The site on this bacterial RelE/StbE-family mRNA interferase toxin, part of a type II toxin-antitoxin system, posed a problem of mixed chemistry. Its strands and loops were crowded with positively charged arginines and lysines, with aliphatic and aromatic side chains among them. A binder had to cover nonpolar surface without leaving the neighbouring charges cut off from both water and partners.

Target sequence: MTDFRIFETDQFQEDLKQIARSGMPKILHKLSEYVYPQLRSNPATGANIKRLKGQYSDLWRYRIGAWRFFYRIDEKSRVVSMVTAVHRSSPY

Starting minibinder, 65 residues: MSIRDFSPETRRKFRKAFAAYLASGNGELSAINFSPLSDDEEDDFLALLGPDASRELLAEAAAEQ

The two are predicted to dock like this:
Amino acid sequence: MTDFRIFETDQFQEDLKQIARSGMPKILHKLSEYVYPQLRSNPATGANIKRLKGQYSDLWRYRIGAWRFFYRIDEKSRVVSMVTAVHRSSPY
Amino acid sequence: MSIRDFSPETRRKFRKAFAAYLASGNGELSAINFSPLSDDEEDDFLALLGPDASRELLAEAAAEQ
Repeated sequence: MTDFRIFETDQFQEDLKQIARSGMPKILHKLSEYVYPQLRSNPATGANIKRLKGQYSDLWRYRIGAWRFFYRIDEKSRVVSMVTAVHRSSPY
Repeated sequence: MSIRDFSPETRRKFRKAFAAYLASGNGELSAINFSPLSDDEEDDFLALLGPDASRELLAEAAAEQ
């Protein structure tokens, strides 16, 4: 079985930098220790995973704590592209 | 499922969560404010995102103005 490869977009890397500066580094450890291994193995299935619909039907959301990680799955190339990280209490 | 399966109160929460995104026209997911939604409501909201639900939410917002 071939694992999926994780690709972090420029936007996602900026989001991670903001998280690191915010003093909430625990989520970054959870991303690397729990989220990414699950996405590499099976990015389409899990209790924390939901596929969006409509104009976002190519997007998936992984929810963990107060954080939501949105990503796309390219089955043909077997790449998971991390799009953005959003905190549920965004002021905007 | 349909937006009409939800109470008027839940639909108002969905409109609030969606408001900044709708105002942007083609906004980013980061413009959605999930804070009015419970985790279960958020799951329902994301499953409803699509042309039909968006159209119904916009129509309800217009009718209330």

Every structure and every effect on binding described here was computed, not measured. Edits always refer to the binder, as do residues not identified as the target's.

At the start, L29 and F34 in a binder loop lay against nonpolar parts of the target. Helix 2 presented D39, E42 and D43 to target R61, R63, R68 and R88, with L46 alongside.

## Design 1: L29Q, P51D

L29Q put an amide in place of the loop leucine that rested against target Y56, L59 and F70. P51D changed a helix 3 proline with no lasting target contact. The pair was predicted to bind worse, and the starting sequence remained the working design. The binder could not be placed reliably. Glutamine may have suited the nonpolar patch poorly, although either edit could have been responsible.

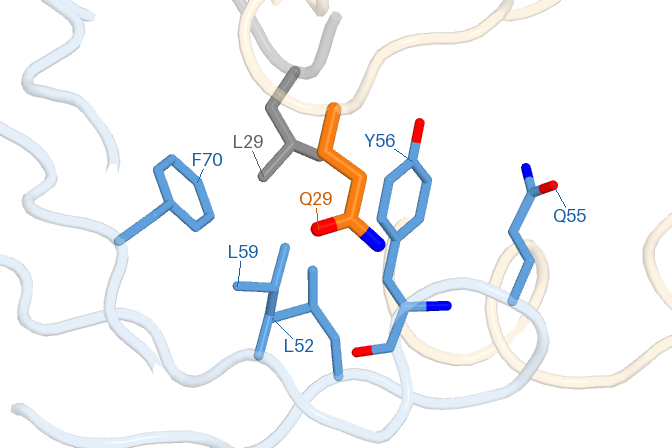
L29Q overlaid on the earlier pose, with the old side chain gray, the new one orange and target residues, including Y56, L59 and F70, blue. Each close-up shows one of several predicted models, with close polar atoms joined by dashes; the text follows the consensus of the predictions, so the two can differ.

## Design 2: D39Q, L49Q

D39Q neutralized a helix 2 aspartate that contacted target R63 and formed salt bridges with target R68 and R88. L49Q replaced a loop leucine lying against target Y56. Predicted binding was reduced, and no dependable complex emerged. Lost charge pairing and lost nonpolar contact were both possible causes.

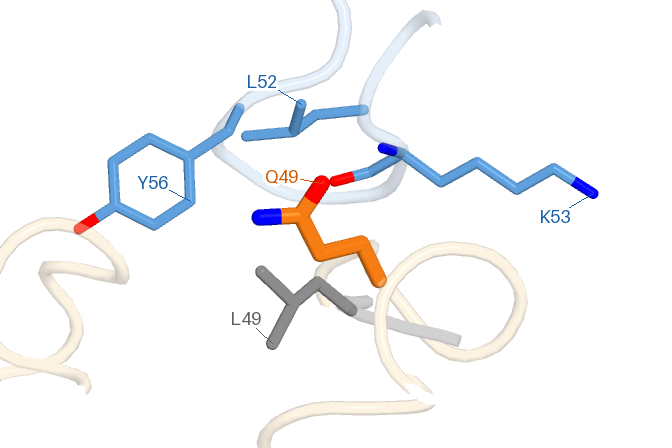
L49Q superimposed on the earlier pose, near target L52, K53 and Y56.

## Design 3: E42W, G50D

E42W exchanged the helix 2 glutamate bridging target R61, R63 and R68 for tryptophan, while G50D altered a loop glycine that grazed target G54. The combination was predicted to be deleterious, and its contacts were uncertain. A bulky neutral ring was probably a poor substitute for a carboxylate among arginines, though G50D may have contributed.

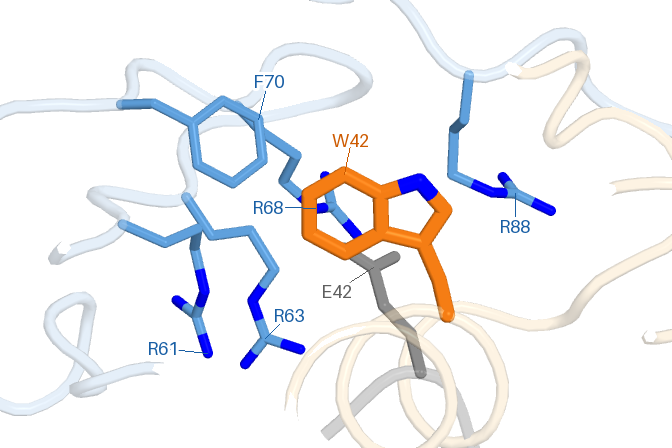
E42W among target R61, R63, R68, F70 and R88.

## Design 4: F34K, D39E

F34K replaced the loop phenylalanine that lay on target V86 and R88 and shared a backbone hydrogen bond with the latter. D39E lengthened the acid paired with target R68 and R88. This design was predicted to bind worse and had no well-defined placement. Lysine could have sacrificed ring packing while bringing positive charge near an arginine, and the longer acid might also have fitted less well.

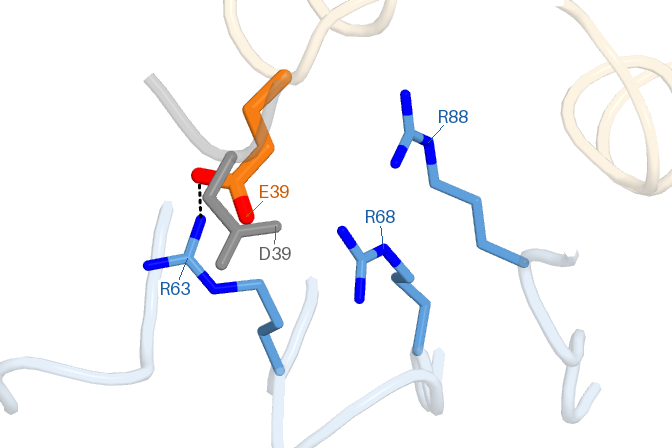
D39E beside target R63, R68 and R88.

## Design 5: L46R, P51L

L46R changed the helix 2 leucine seated against target L52 and R61, and P51L replaced the proline that had no stable target partner. Together they were predicted to be damaging. No trustworthy arrangement was found. Repulsion between the new arginine and the basic surface was plausible, but could not be separated from loss of the proline.

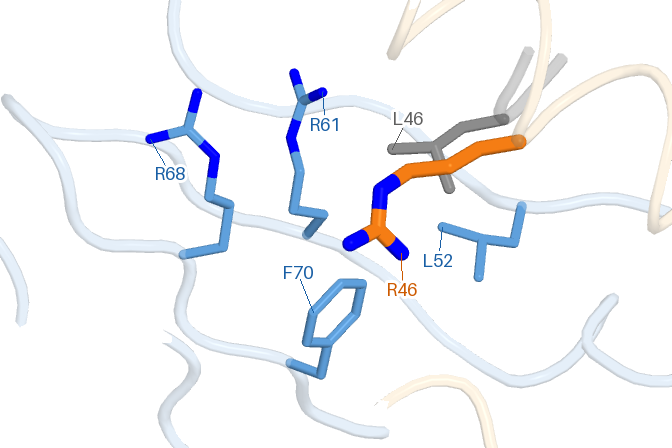
L46R overlaid on the earlier pose, with target L52, R61, R68 and F70.

## Design 6: D5N, P51I

D5N, in an early loop, and P51I, in helix 3, changed residues that made no persistent contact with the target. Predicted binding was reduced, and the binder's position became uncertain. The contacts did not explain this. Every design replacing P51 had fared worse, hinting at a structural role for the proline, but each had carried another edit.

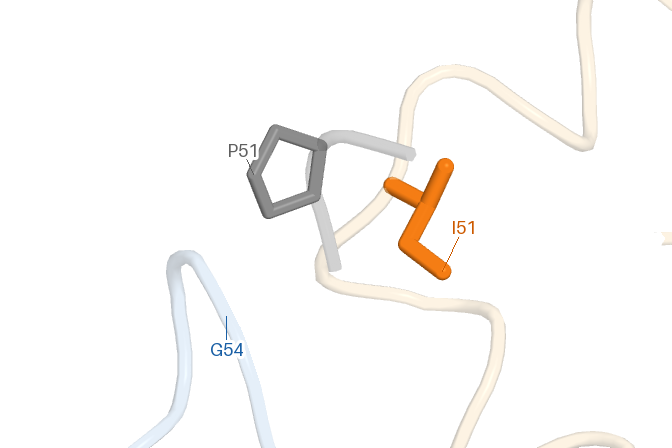
P51I near target G54.

## Design 7: Y21M, A31N, D52E

Y21M replaced a helix 1 tyrosine hydrogen-bonded to target Y56. A31N enlarged a loop residue that brushed target Y92, and D52E lengthened a helix 3 acid with no regular target contact. The set was predicted to be deleterious and gave no reliable complex. Methionine lacked the tyrosine's hydroxyl, but nothing established that this loss was the cause.

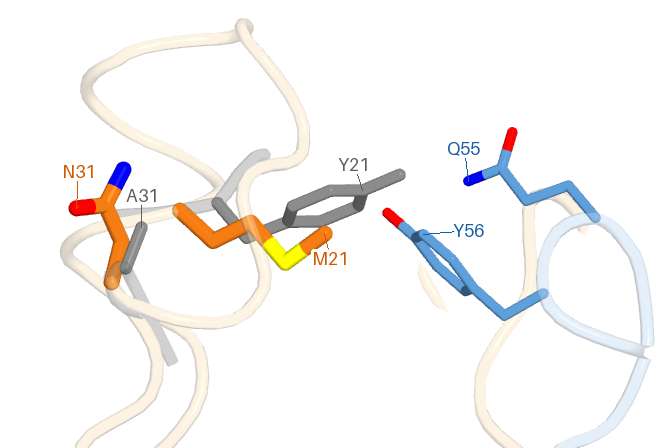
Y21M and A31N, shown with target Q55 and Y56.

## Design 8: D39R, D43Y

D39R reversed the charge facing target R68 and R88. D43Y, a turn further along helix 2, removed an acid that lay against target K50 and paired with target R61 and R63. The design was predicted to bind worse, with no clear binding geometry. The edits together made the helix much less acidic, which probably weakened its match to the arginines.

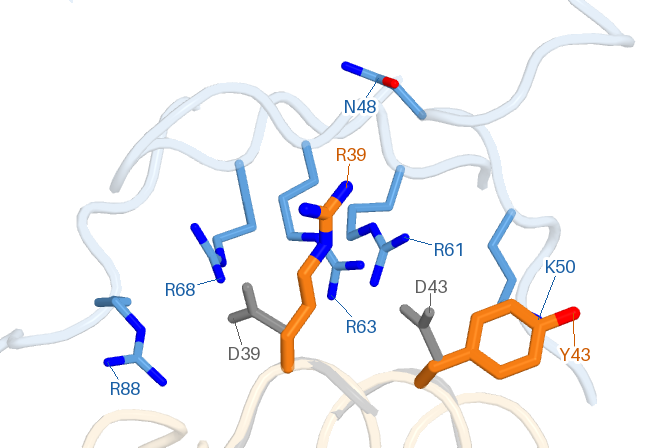
D39R and D43Y superimposed on the earlier pose, facing target K50, R61, R63, R68 and R88.

## Design 9: A31S, G50N

A31S and G50N put small polar side chains at loop positions that only skimmed target Y92 and G54, respectively. Predicted binding was essentially unchanged, so the starting sequence stayed as the working design. S31 lightly touched target S90, N50 stayed at the edge of target G54, and D39 lost its salt bridge with target R88. These peripheral positions seemed to accept modest changes, and that bridge appeared dispensable here.

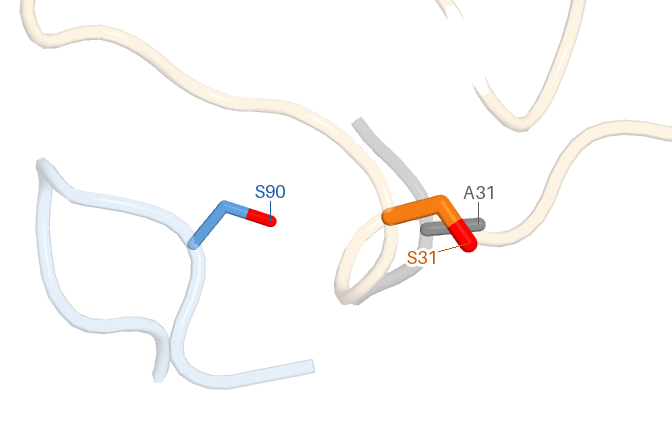
A31S next to target S90.

## Design 10: D39N, A47D

D39N swapped the aspartate engaging target R63, R68 and R88 for a neutral amide of similar size. A47D added an acid on helix 2, where alanine had scarcely reached target K53. Predicted binding was improved, and this became the working design.

N39 still rested against target R63 but lost the salt bridges and the backbone hydrogen bond. D47 formed salt bridges with target K50 and K53 and lay against the latter, while L46 gained contact with target K50. Engaging the lysines may have outweighed what was lost at position 39, although neither edit was tested alone.

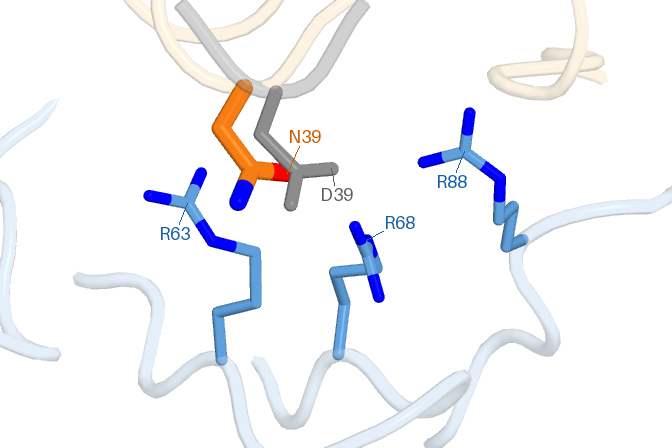
D39N with target R63, R68 and R88.

## Design 11: E28S, S35G

E28S changed a loop residue with no sustained target contact. S35G removed the side chain of a loop serine that hydrogen-bonded to target R88 and leaned on target S89. The edits were predicted to be neutral and were not kept. S28 still had no partner, while G35 retained only the backbone-to-backbone hydrogen bond with target R88. That bond needed no side chain, which may explain the tolerance.

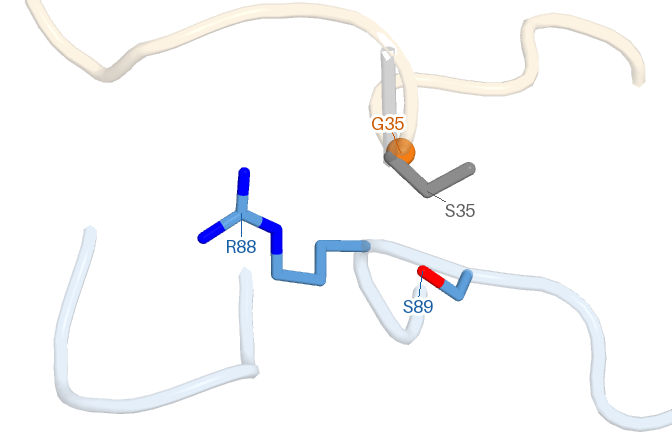
S35G alongside target R88 and S89.

## Design 12: S30T, E42D

S30T added a methyl group to a loop serine in glancing contact with target T84, V86 and S90. E42D shortened the acid that bridged target R61, R63 and R68. The pair was predicted to bind far worse than the working design, and no credible placement resulted. Since charge was conserved, the likely problem was geometric: aspartate may have fallen short of the arginines, or threonine may have disturbed the loop.

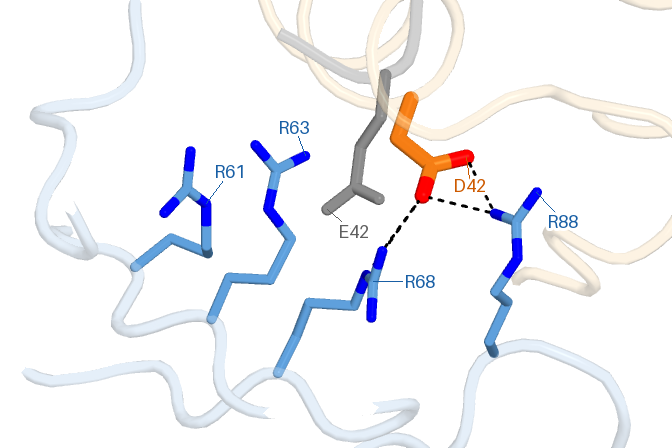
E42D amid target R61, R63, R68 and R88.

## Design 13: S30R, L46I, L49E

S30R placed a long cation at the fringe of target T84, V86 and S90. L46I reshaped the leucine touching target K50, L52 and R61, and L49E charged the position against target Y56. Predicted binding was greatly reduced, and new contacts could not be assigned. Possible causes included positive charge near a basic surface, branching close to the helix backbone and lost nonpolar packing.

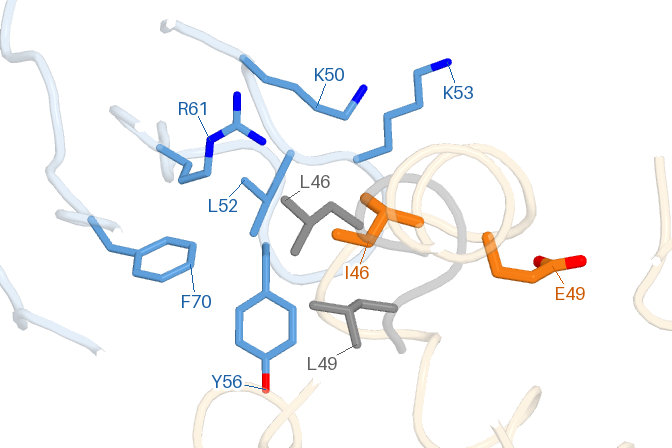
L46I and L49E overlaid on the earlier pose, near target K50, L52, Y56 and R61.

## Design 14: N33E, F34I, E42D

N33E changed a loop residue that grazed target R88, S89 and S90. F34I removed the ring lying on target V86 and R88, and E42D again shortened the partner of target R61, R63 and R68. The combination was predicted to be severely damaging, leaving the complex poorly defined. A second large loss involving E42D suggested that glutamate's reach mattered, though other edits accompanied it both times.

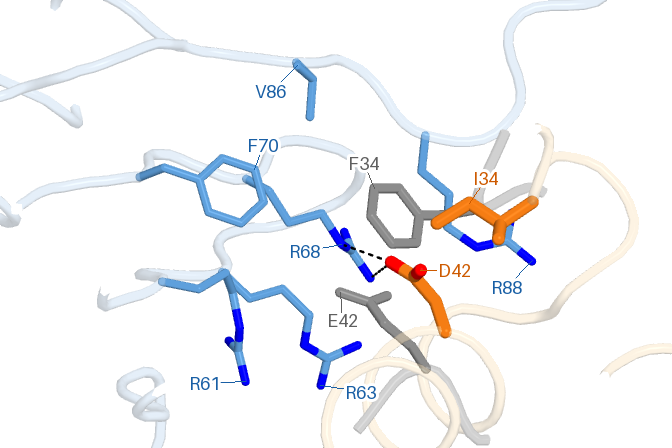
F34I and E42D with target R61, R63, R68, V86 and R88.

## Design 15: N26S, L29I, A61I

L29I substituted an isomer for the leucine then resting on target Y56 and F70. N26S, in the same loop, and A61I, in helix 3, changed residues without consistent target contacts. The set was predicted to be advantageous, and all three edits entered the working design.

I29 kept the same partners, and S26 and I61 acquired none. Elsewhere, G50 gained a backbone hydrogen bond to target Q55, and P51 settled against target K53 and G54. The binder may have shifted subtly on the surface, but no single edit could be credited.

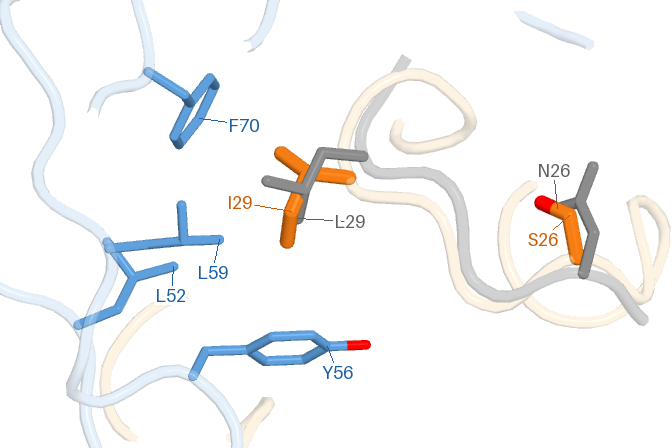
L29I and N26S, shown with target L52, Y56, L59 and F70.

## Design 16: L37M, L46F

L37M altered a loop residue whose backbone hydrogen-bonded to target R88. L46F introduced a ring where leucine met target K50 and L52. This design was predicted to bind much worse and could not be positioned with confidence. Arginine, isoleucine and phenylalanine at position 46 had all appeared in poorer designs, consistent with a need for leucine's shape, although none was tried alone.

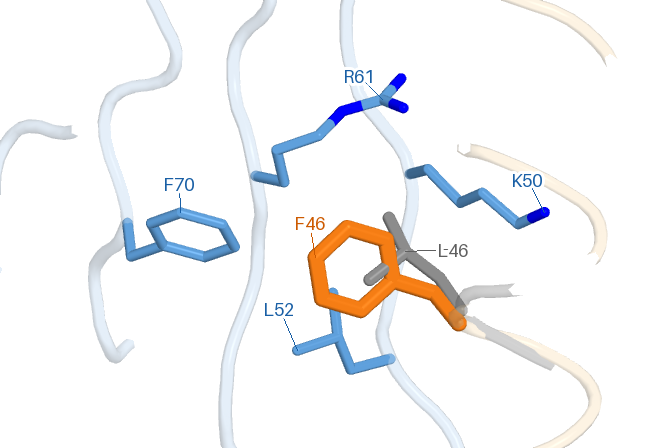
L46F beside target K50, L52, R61 and F70.

## Design 17: Y21L, N39D

Y21L replaced the helix 1 tyrosine hydrogen-bonded to target Y56. N39D restored the original acid where asparagine lay against target R63 and hydrogen-bonded to target R68. The pair was predicted to bind better and became the working design.

D39 formed salt bridges with target R63 and R68, while L21 only brushed target Q55 and Y56. I32 gained packing against target Y56, and L49 gained packing and a backbone hydrogen bond with target Q55. F34 lost contact with target F70, and S35 gave up its contact with target S89 and a hydrogen bond to target R88. The restored charge, now combined with D47, may have helped, as may the repacking. The tyrosine's hydrogen bond was evidently not essential in this setting.

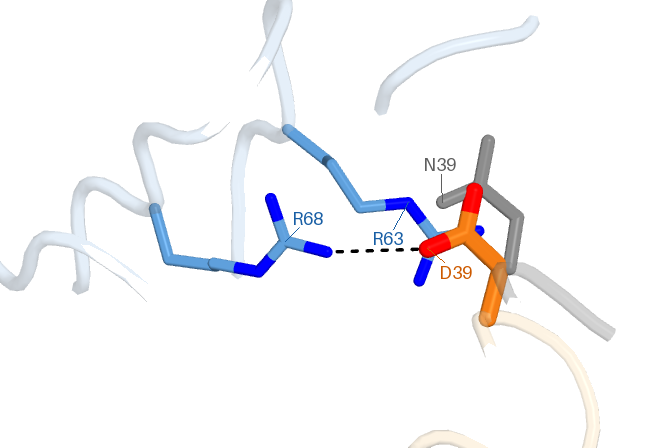
N39D facing target R63 and R68.

## What the predictions favored

Design 17 was the best overall and was predicted to bind far better than the start. It carried Y21L, N26S, L29I, A47D and A61I.

Final sequence: MSIRDFSPETRRKFRKAFAALLASGSGEISAINFSPLSDDEEDDFLDLLGPDASRELLAEIAAEQ

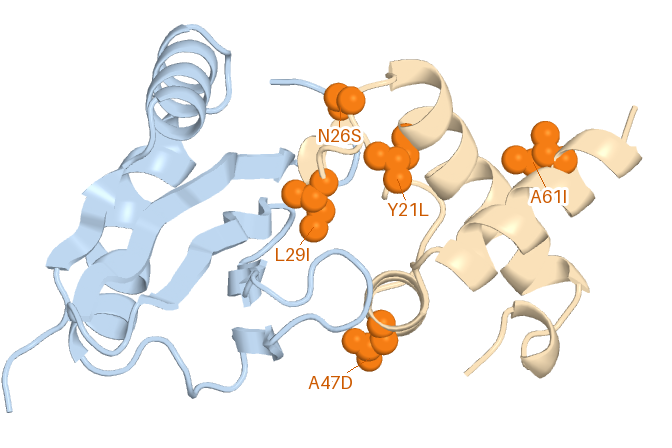
The final complex, with the target pale blue, the binder pale orange and side chains that differ from the start as orange spheres.

The predictions favored an acidic face on helix 2, with D39, E42 and D43 meeting target R61, R63 and R68, and D47 reaching target K50 and K53. Glutamate appeared preferable to aspartate at position 42, while position 39 could hold aspartate or, alongside D47, asparagine.

Around these charges they favored nonpolar side chains: isoleucine or leucine at position 29 against target Y56, L59 and F70, with I32 beside target Y56, F34 on target V86 and R88, L46 on target L52 and L49 by target Q55. Backbone hydrogen bonds from G27, S35, L37 and L49 completed the interface.

Because edits always came in groups, the warnings were tentative. The predictions argued against adding positive charge at the interface, making its nonpolar positions polar, shortening or removing the acid at position 42, and replacing F34, L46 or P51.